The starting design is an antibody Fv modelled against 2-amino-4-hydroxy-6-hydroxymethyldihydropteridine pyrophosphokinase from Verrucomicrobiae.

Target: MTTYLALGSNLGDRLENLREARRRLQRLAQSEIASAALYETDPVDCPAGSPPFLNTVVAFETGLAPLALLRETQQIESDLGRAAREARAVNAPRPVDLDLLVCGDQVQDSAELTLPHPRLHERRFVLAPLRDLAPALVPPTHANPVSILLEICPSPETPPVRIAEQW

Starting design: VH: QVQLQESGPGLVKPSETLSLTCSVSGGSIIGYDWTWIRQPPGKGLEWVGYILSSGRANYNPSLKSRITISVAPSKNHFSLELTSMTAADTAVYYCARLPGPDEDDRGYWGQGTLVTVSS VL: DIVMTQSPVSLPVTPGEPASISCNSSQSLLYSDGYNYLDWYLQKPGQSPKLMIYLASKRAFGVPDRFSGSGSGTDFTLKISRVEAEDVGVYYCMQRVQRNVTFGPGTRVDIK

Structure prediction before any mutation:
Amino acid sequence: MTTYLALGSNLGDRLENLREARRRLQRLAQSEIASAALYETDPVDCPAGSPPFLNTVVAFETGLAPLALLRETQQIESDLGRAAREARAVNAPRPVDLDLLVCGDQVQDSAELTLPHPRLHERRFVLAPLRDLAPALVPPTHANPVSILLEICPSPETPPVRIAEQW
Amino acid sequence: QVQLQESGPGLVKPSETLSLTCSVSGGSIIGYDWTWIRQPPGKGLEWVGYILSSGRANYNPSLKSRITISVAPSKNHFSLELTSMTAADTAVYYCARLPGPDEDDRGYWGQGTLVTVSS
Amino acid sequence: DIVMTQSPVSLPVTPGEPASISCNSSQSLLYSDGYNYLDWYLQKPGQSPKLMIYLASKRAFGVPDRFSGSGSGTDFTLKISRVEAEDVGVYYCMQRVQRNVTFGPGTRVDIK
Repeated sequence: MTTYLALGSNLGDRLENLREARRRLQRLAQSEIASAALYETDPVDCPAGSPPFLNTVVAFETGLAPLALLRETQQIESDLGRAAREARAVNAPRPVDLDLLVCGDQVQDSAELTLPHPRLHERRFVLAPLRDLAPALVPPTHANPVSILLEICPSPETPPVRIAEQW
Repeated sequence: QVQLQESGPGLVKPSETLSLTCSVSGGSIIGYDWTWIRQPPGKGLEWVGYILSSGRANYNPSLKSRITISVAPSKNHFSLELTSMTAADTAVYYCARLPGPDEDDRGYWGQGTLVTVSS
Repeated sequence: DIVMTQSPVSLPVTPGEPASISCNSSQSLLYSDGYNYLDWYLQKPGQSPKLMIYLASKRAFGVPDRFSGSGSGTDFTLKISRVEAEDVGVYYCMQRVQRNVTFGPGTRVDIK
């Protein structure tokens, strides 16, 4: 089933964190991973030196059931967090977030996993890169394709800015 | 290790435009904010402005009408233009990245470049 | 803009003795994460400013432990427990609780 994941990083070498997460995701994929452009969100009202978030979306085919995929992505987050803490000799948050957005036509509504992602329609930093890959996709339980979901997104946040086509 | 290097003219005529470039090496410009700071001879430090790799910028209100800061991610550079130069704009100009949230990211400063406005 | 002030303007010191520099801000530098976004820089003659203390109290890498920072909110202090000849220069405090940073006017530390 075609699976779409959001990737975000706001700590450490953010670009390398996203690249390393994508390398590890390739082991779960039955296809080449398709990647959206790289987006930056402005951290308004933050201290100087606070790095912007880097955000993107990837898509791939997988045979894993949604909960199994969730456990694998959580393991990747954990492994990258442990490697970062060992390299820095301090406790640090995870260097990357991996969020399941859409897994084929699956609908899940449990404490462990909600699919499509429950906040998908509210997040410009997700919808913008998702549009790069699948503008015509209508997520399960939604009436509109991703392109329209982005246009009508109610979020007041500053729009994300495309900063790199390839990464 | 990340290094910053200012480049541009050391002498600017009154009413002309200053143009400076900061070259970033040993790291990517993407995903950070980048800062210009200046220091008139014998005086204190004054923030000029910052820019993100997205091109979003903000400027010191006292200079805002005369400043443009821009970024060229493909060249790993960011730049400063300051129009209508006067003797009051004579200063050492620094480019910098201020301290980040990571304990090993304590920021970087260029060596500074003196710009003199000479009538 | 957050206005930063420093005292004293000039601080002549005898090597081996303590020194203390005050910095005040017109607004609180305490951010919602619990940190005070106040940094201290030393600028030696002919050099770029060098970070000494960040987040009010944390020493930057390679800074001797005779340097310490303290304070919260609007009032901050840099202390040197035993001044050495290499400590001369101008000390600036800087707030970065906002992206529009501002500097104190500086405190010149010289040997008597």

H: and L: mark the binder's heavy and light chains, each numbered sequentially; unprefixed residues are the target's. CDR-H1 meets Arg14, Leu54 and Ile163, CDR-H2 lies against Glu40 and Asp42, and CDR-H3 forms salt bridges with Arg88. The light chain holds the loop around Pro47 and Ala48. All structures and binding effects here are computed, not measured.

## Mutant 1

Q: Would changing H:arginine 56 to tryptophan and L:valine 97 to isoleucine help or hurt predicted binding?

A: Hurt. In the parent sequence, H:Arg56 rests against Asp42 and Thr158, while L:Val97 grazes Cys46 and Pro47. The mutant cannot be placed reliably. Losing a positive charge beside Asp42 may matter, but neither change is tested alone.

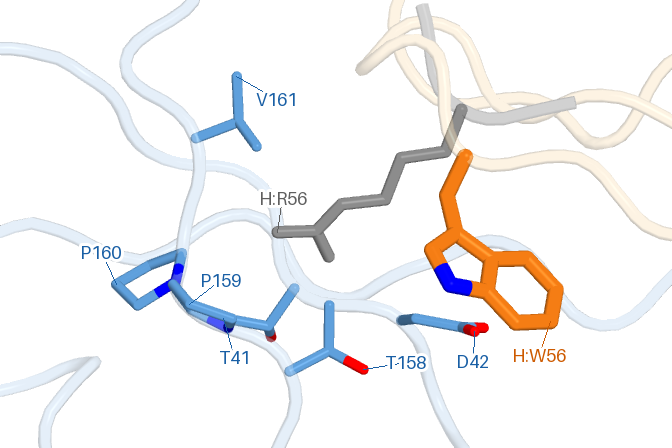
H:Arg56 to tryptophan near Asp42 and Thr158, with the old side chain gray, the new one orange and target residues blue. In every panel, a dashed line is a polar contact in that particular model; the text goes by what most predictions agree on, which may be fewer bonds.

## Mutant 2

Q: Does changing L:tyrosine 31 to lysine disrupt the modelled association?

A: No, it promotes association, and this becomes the parent sequence. Lysine keeps tyrosine's hydrogen bond to the Asp45 backbone and its packing on Pro47. Elsewhere, H:Pro101 gains Leu11, while contacts with Ile163, Glu40 and Thr158 drop away. The contacts hardly explain the gain; a positive charge near acidic Asp45 may help.

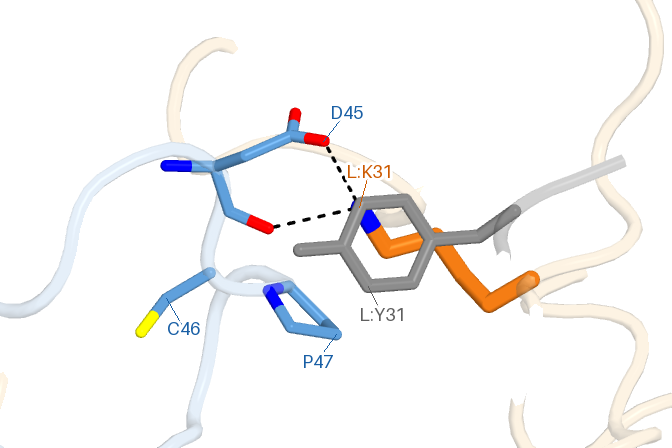
L:Tyr31 to lysine beside Asp45 and Pro47.

## Mutant 3

Q: Is changing H:glycine 31 to isoleucine and H:proline 101 to histidine likely to gain or lose affinity?

A: Likely to lose a great deal, with no dependable pose. The glycine backbone hydrogen-bonds to Arg14, and the proline sits against Leu11 and Pro51. Larger side chains could crowd either site or reshape the loops.

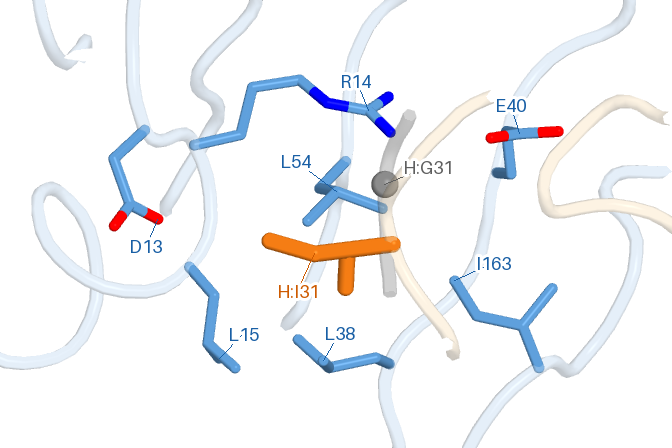
H:Gly31 to isoleucine near Arg14 and Leu15.

## Mutant 4

Q: Does changing H:glutamate 103 to arginine cost predicted affinity?

A: Yes. Glutamate has no stable contact, and arginine only brushes Arg88, Ala89 and Val90. H:Ser53 regains its Glu40 hydrogen bond, but H:Pro101 leaves Leu11 and Pro51. A positive charge beside Arg88 may unsettle the loop.

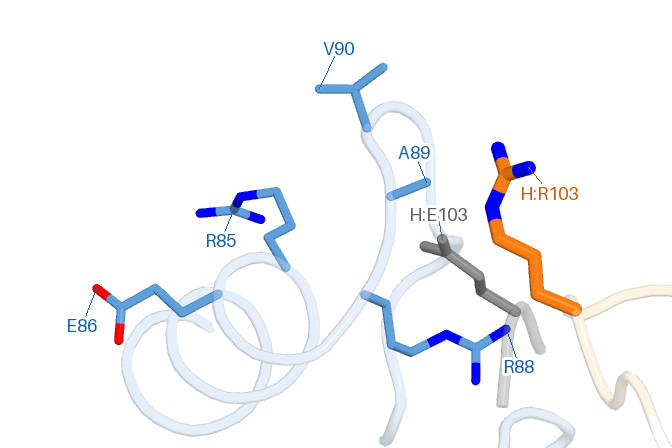
H:Glu103 to arginine near Arg88, Ala89 and Val90.

## Mutant 5

Q: Is predicted binding diminished by changing L:lysine 58 to tryptophan?

A: Yes, diminished. Neither side chain touches the target consistently, and H:Asp102 actually gains packing on Arg88, so the contacts leave this loss unexplained.

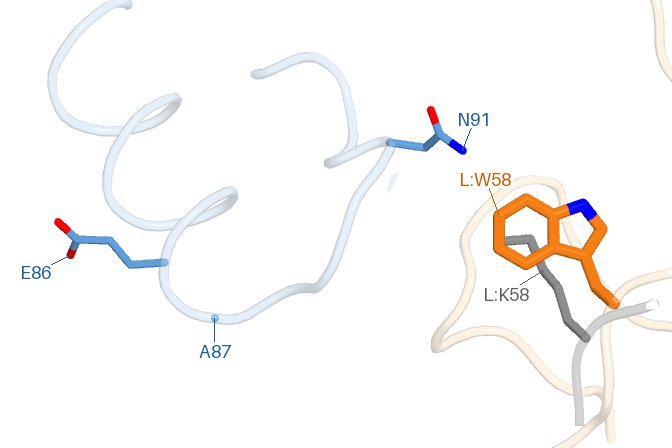
L:Lys58 to tryptophan, shown with Glu86, Ala87 and Asn91.

## Mutant 6

Q: Would changing H:tyrosine 32 to tryptophan, H:arginine 56 to lysine and L:valine 101 to proline help or hurt predicted binding?

A: Help, and all three carry forward. Tyrosine packs on Arg14 and bonds to the Gly12 backbone; the broader tryptophan instead covers Gly12, Asp13 and Pro51. Lysine preserves the Asp42 salt bridge and adds packing there. Proline settles against Ala48, which valine only skims. H:Leu52 also gains Pro52, though H:Gly31 and H:Pro101 lose contacts. Closer packing may explain the gain, but the credit cannot be divided.

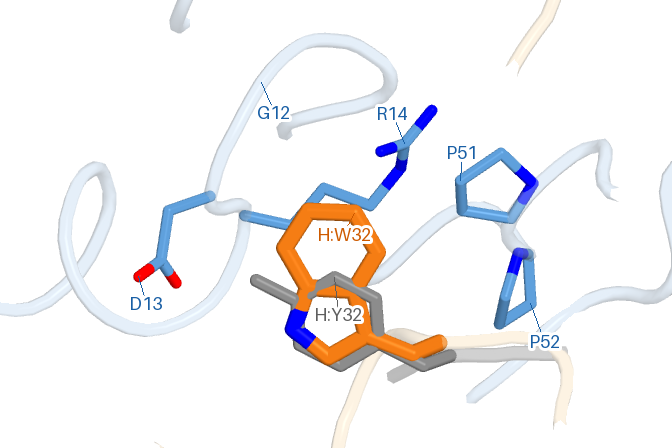
H:Tyr32 to tryptophan among Gly12, Asp13, Arg14 and Pro51.

## Mutant 7

Q: Does changing H:serine 53 to tyrosine, H:lysine 56 to tyrosine and H:aspartate 104 to glutamine disrupt the modelled association?

A: Yes, severely; no reliable pose emerges. In the parent sequence, the serine backbone bonds to Glu40, lysine pairs with Asp42, and aspartate lightly touches Arg88. Two rigid rings, one replacing a salt bridge, may suit this acidic patch poorly.

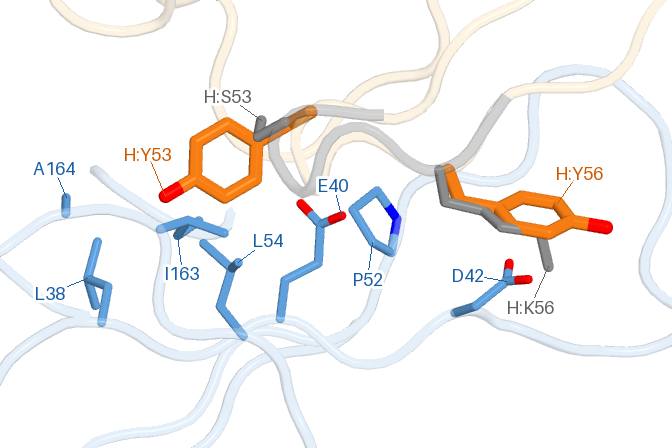
H:Ser53 and H:Lys56 to tyrosine near Glu40 and Asp42, overlaid on the parent sequence's pose.

## Mutant 8

Q: Is changing H:serine 53 to glutamate and L:valine 97 to isoleucine likely to gain or lose affinity?

A: Likely to lose heavily, and the placement is uncertain. Glutamate could repel Glu40, serine's backbone partner. However, L:Ile97, beside Cys46 and Pro47, also appears in mutant 1 and may share the blame.

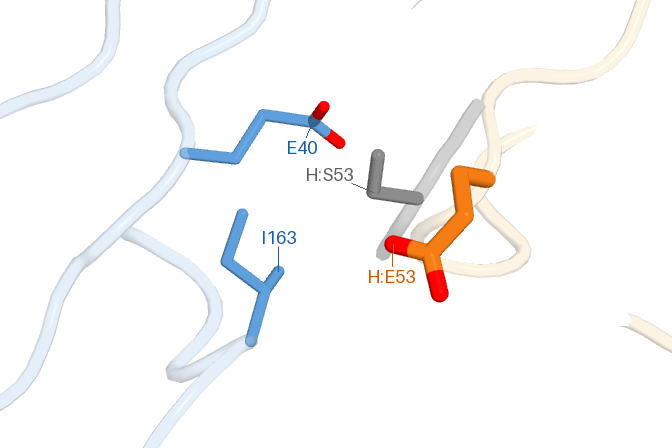
H:Ser53 to glutamate near Glu40 and Ile163.

## Mutant 9

Q: Does changing H:leucine 52 to arginine and H:serine 53 to tyrosine cost predicted affinity?

A: Yes, a great deal, leaving no trustworthy pose. Leucine fits against Asp42 and Pro52, next to serine's bond with Glu40. Arginine's charge might suit these acids, but the two larger residues may crowd the site.

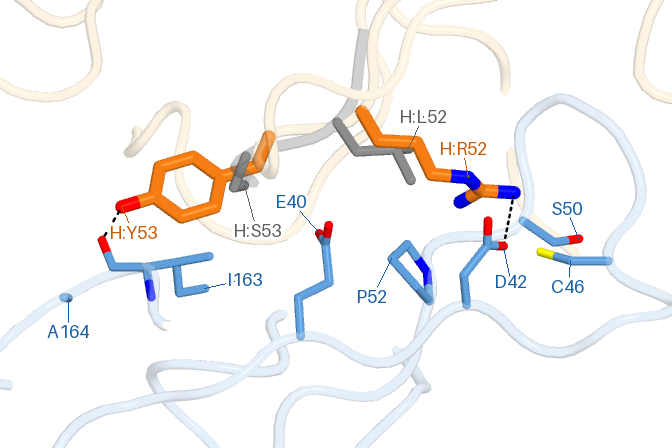
H:Leu52 to arginine and H:Ser53 to tyrosine near Glu40, Asp42 and Pro52.

## Mutant 10

Q: Is predicted binding diminished by changing H:serine 54 to leucine, H:leucine 98 to valine and L:proline 101 to leucine?

A: Yes, sharply, with no settled pose. H:Ser54 bonds to Glu40 through both backbone and side chain, and packs on Val161. Leucine lacks its hydroxyl, a plausible cause. The other changes may also disturb the loop around Ala48, which H:Leu98 grazes and L:Pro101 presses against.

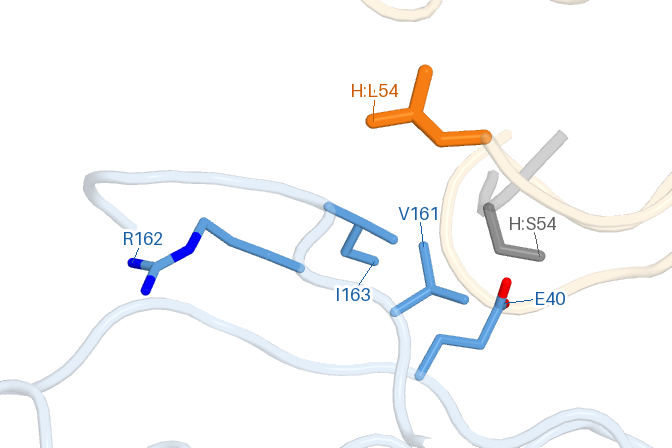
H:Ser54 to leucine beside Glu40 and Val161.

## Mutant 11

Q: Would changing H:serine 53 to asparagine and L:arginine 96 to histidine help or hurt predicted binding?

A: Hurt badly. Asparagine trades the Glu40 backbone bond for packing on Ile163, and histidine loses arginine's backbone bond and packing with Ala48. The binder shifts, gaining bonds to Arg14 but giving up contacts with Gly49, Pro51 and Asp42. The new bonds apparently cannot replace the old anchors.

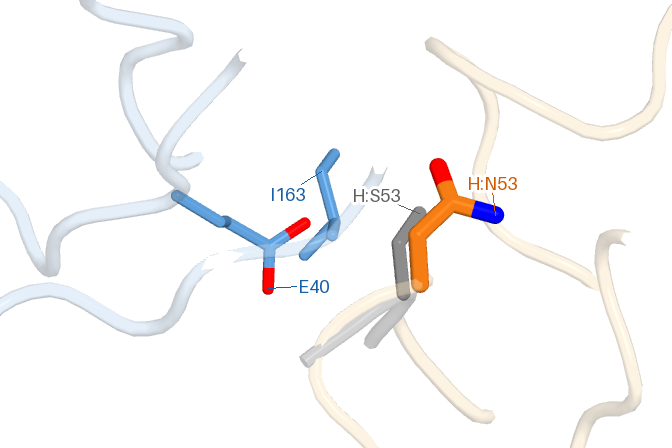
H:Ser53 to asparagine near Glu40 and Ile163.

## Mutant 12

Q: Does changing L:lysine 31 to histidine disrupt the modelled association?

A: Yes, it weakens it. Both residues pack on Pro47, but L:Gln98 loses its backbone bond with Ala48. As with tyrosine, a mostly neutral ring may suit this spot less than a flexible, positive chain.

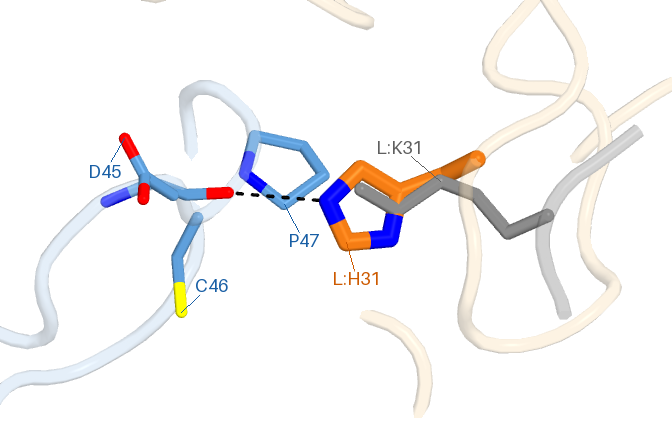
L:Lys31 to histidine beside Asp45 and Pro47.

## Mutant 13

Q: Is changing H:glutamate 103 to proline and L:proline 101 to valine likely to gain or lose affinity?

A: Likely to lose. Glutamate's faint touch on Arg88 disappears, and valine sits more loosely on Ala48. L:Arg99 gains Ala48 and Ser50, but the heavy chain loses contacts with Asp13, Pro52 and Glu40. Either change could be responsible.

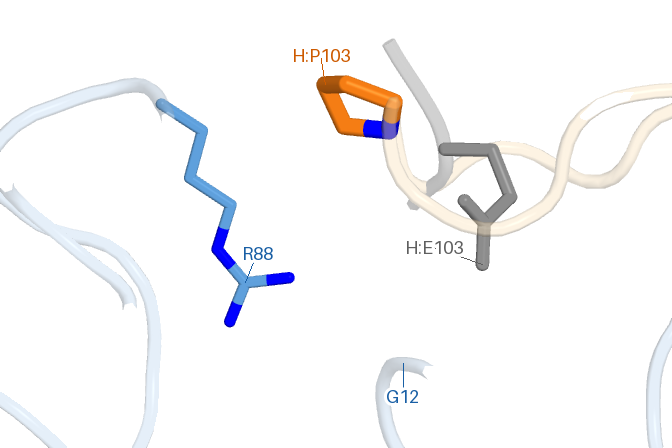
H:Glu103 to proline, shown with Gly12 and Arg88.

## Mutant 14

Q: Does changing H:aspartate 33 to serine and L:arginine 96 to glycine cost predicted affinity?

A: No, affinity rises, and both changes enter the parent sequence. Aspartate packs on Gly49, whereas serine only skims Gly49 through Pro52. Glycine sheds arginine's packing on Ala48 yet keeps the backbone bond, which the histidine mutant loses. The contacts show no obvious gain; smaller residues may give the target loop room.

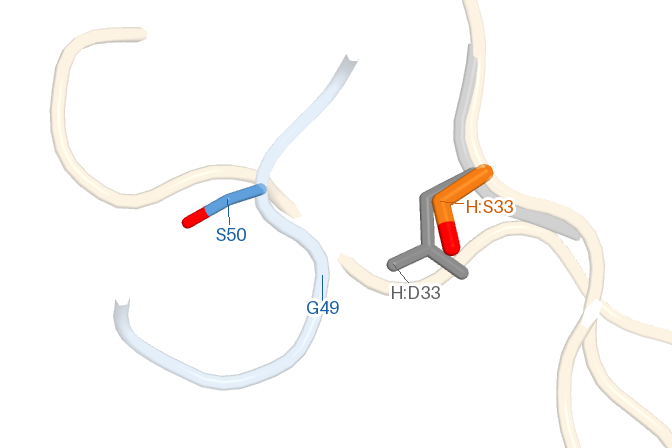
H:Asp33 to serine beside Gly49 and Ser50.

## Mutant 15

Q: Is predicted binding diminished by changing H:serine 33 to isoleucine, H:serine 53 to aspartate and L:arginine 99 to valine?

A: Yes, greatly, and the pose is unresolved. Valine cannot supply L:Arg99's salt bridge with Asp42 and may not reach Cys46. Aspartate brings another acid near Glu40, and isoleucine adds bulk beside Gly49. Any of these could contribute.

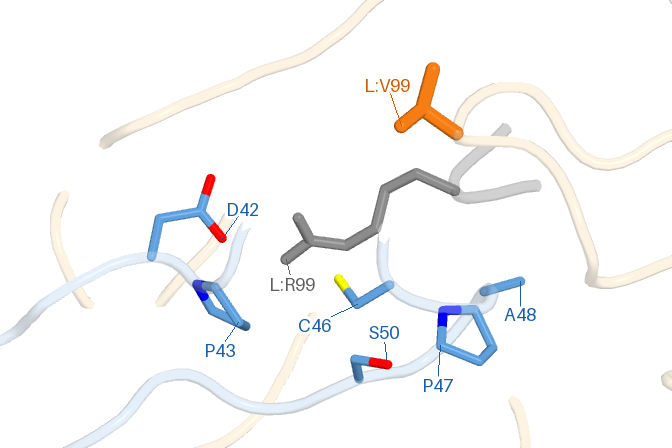
L:Arg99 to valine near Asp42 and Cys46, overlaid on the parent sequence's pose.

## Mutant 16

Q: Would changing H:tyrosine 50 to phenylalanine and H:serine 53 to arginine help or hurt predicted binding?

A: Help, and both are kept. Phenylalanine gives up only a slight touch on Asp42. Arginine retains the Glu40 backbone bond, packs on Ile163 and hydrogen-bonds to that residue's backbone. H:Ile30 gains Leu54 and Ile163, and H:Glu103 bonds to the Gly12 backbone. A long, flexible, positive chain may suit this site better than the ring, amide and acids tried, though none is tested alone.

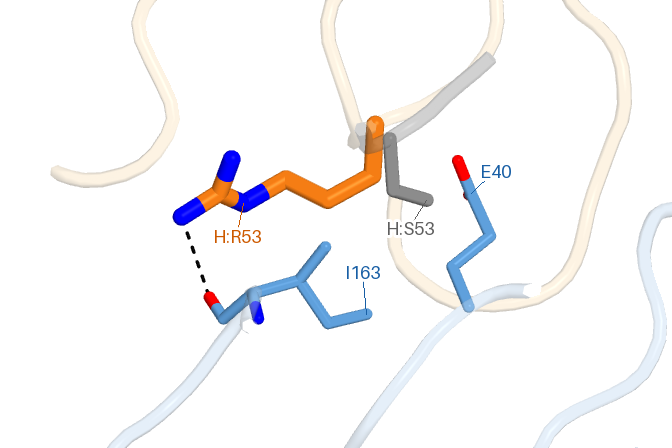
H:Ser53 to arginine beside Glu40 and Ile163.

## What the predictions favor

Mutant 16 is the best design, with a confidently modelled interface and far better predicted binding than the start.

Final design: VH: QVQLQESGPGLVKPSETLSLTCSVSGGSIIGWSWTWIRQPPGKGLEWVGFILRSGKANYNPSLKSRITISVAPSKNHFSLELTSMTAADTAVYYCARLPGPDEDDRGYWGQGTLVTVSS VL: DIVMTQSPVSLPVTPGEPASISCNSSQSLLKSDGYNYLDWYLQKPGQSPKLMIYLASKRAFGVPDRFSGSGSGTDFTLKISRVEAEDVGVYYCMQGVQRNPTFGPGTRVDIK

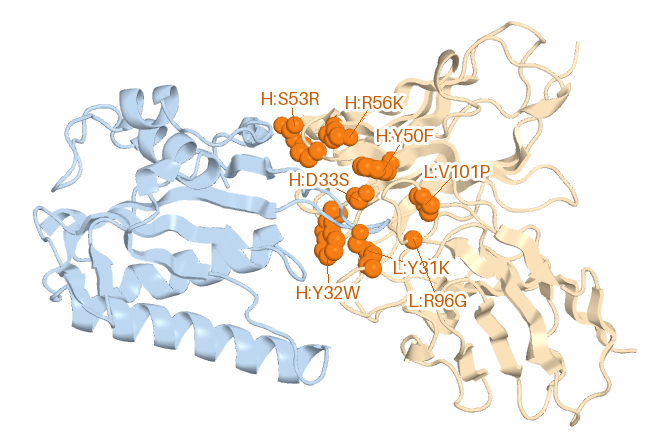
The final complex, with the target pale blue, the binder pale orange and side chains that differ from the start as orange spheres.

The predictions favor positive side chains near the target's acids: H:Arg53 by Glu40, H:Lys56 and L:Arg99 by Asp42, and L:Lys31 by Asp45 and Pro47. They also favor a small hydroxyl at H:Ser54 for bonding to Glu40. Nonpolar packing comes from H:Ile30 on Leu15, Leu54 and Ile163, H:Trp32 on Gly12 and Asp13, and H:Leu52 on Pro52. The loop around Ala48 appears to want backbone bonds from L:Gly96 and L:Gln98, with compact neighbors such as L:Pro101 and H:Ser33.

Avoid rings at L:31, arginine at H:103 and tryptophan at L:58. Less certainly, since these changes come in combinations, avoid acids at H:53, aromatics at H:53 or H:56, and added bulk at H:31, H:33 or H:54.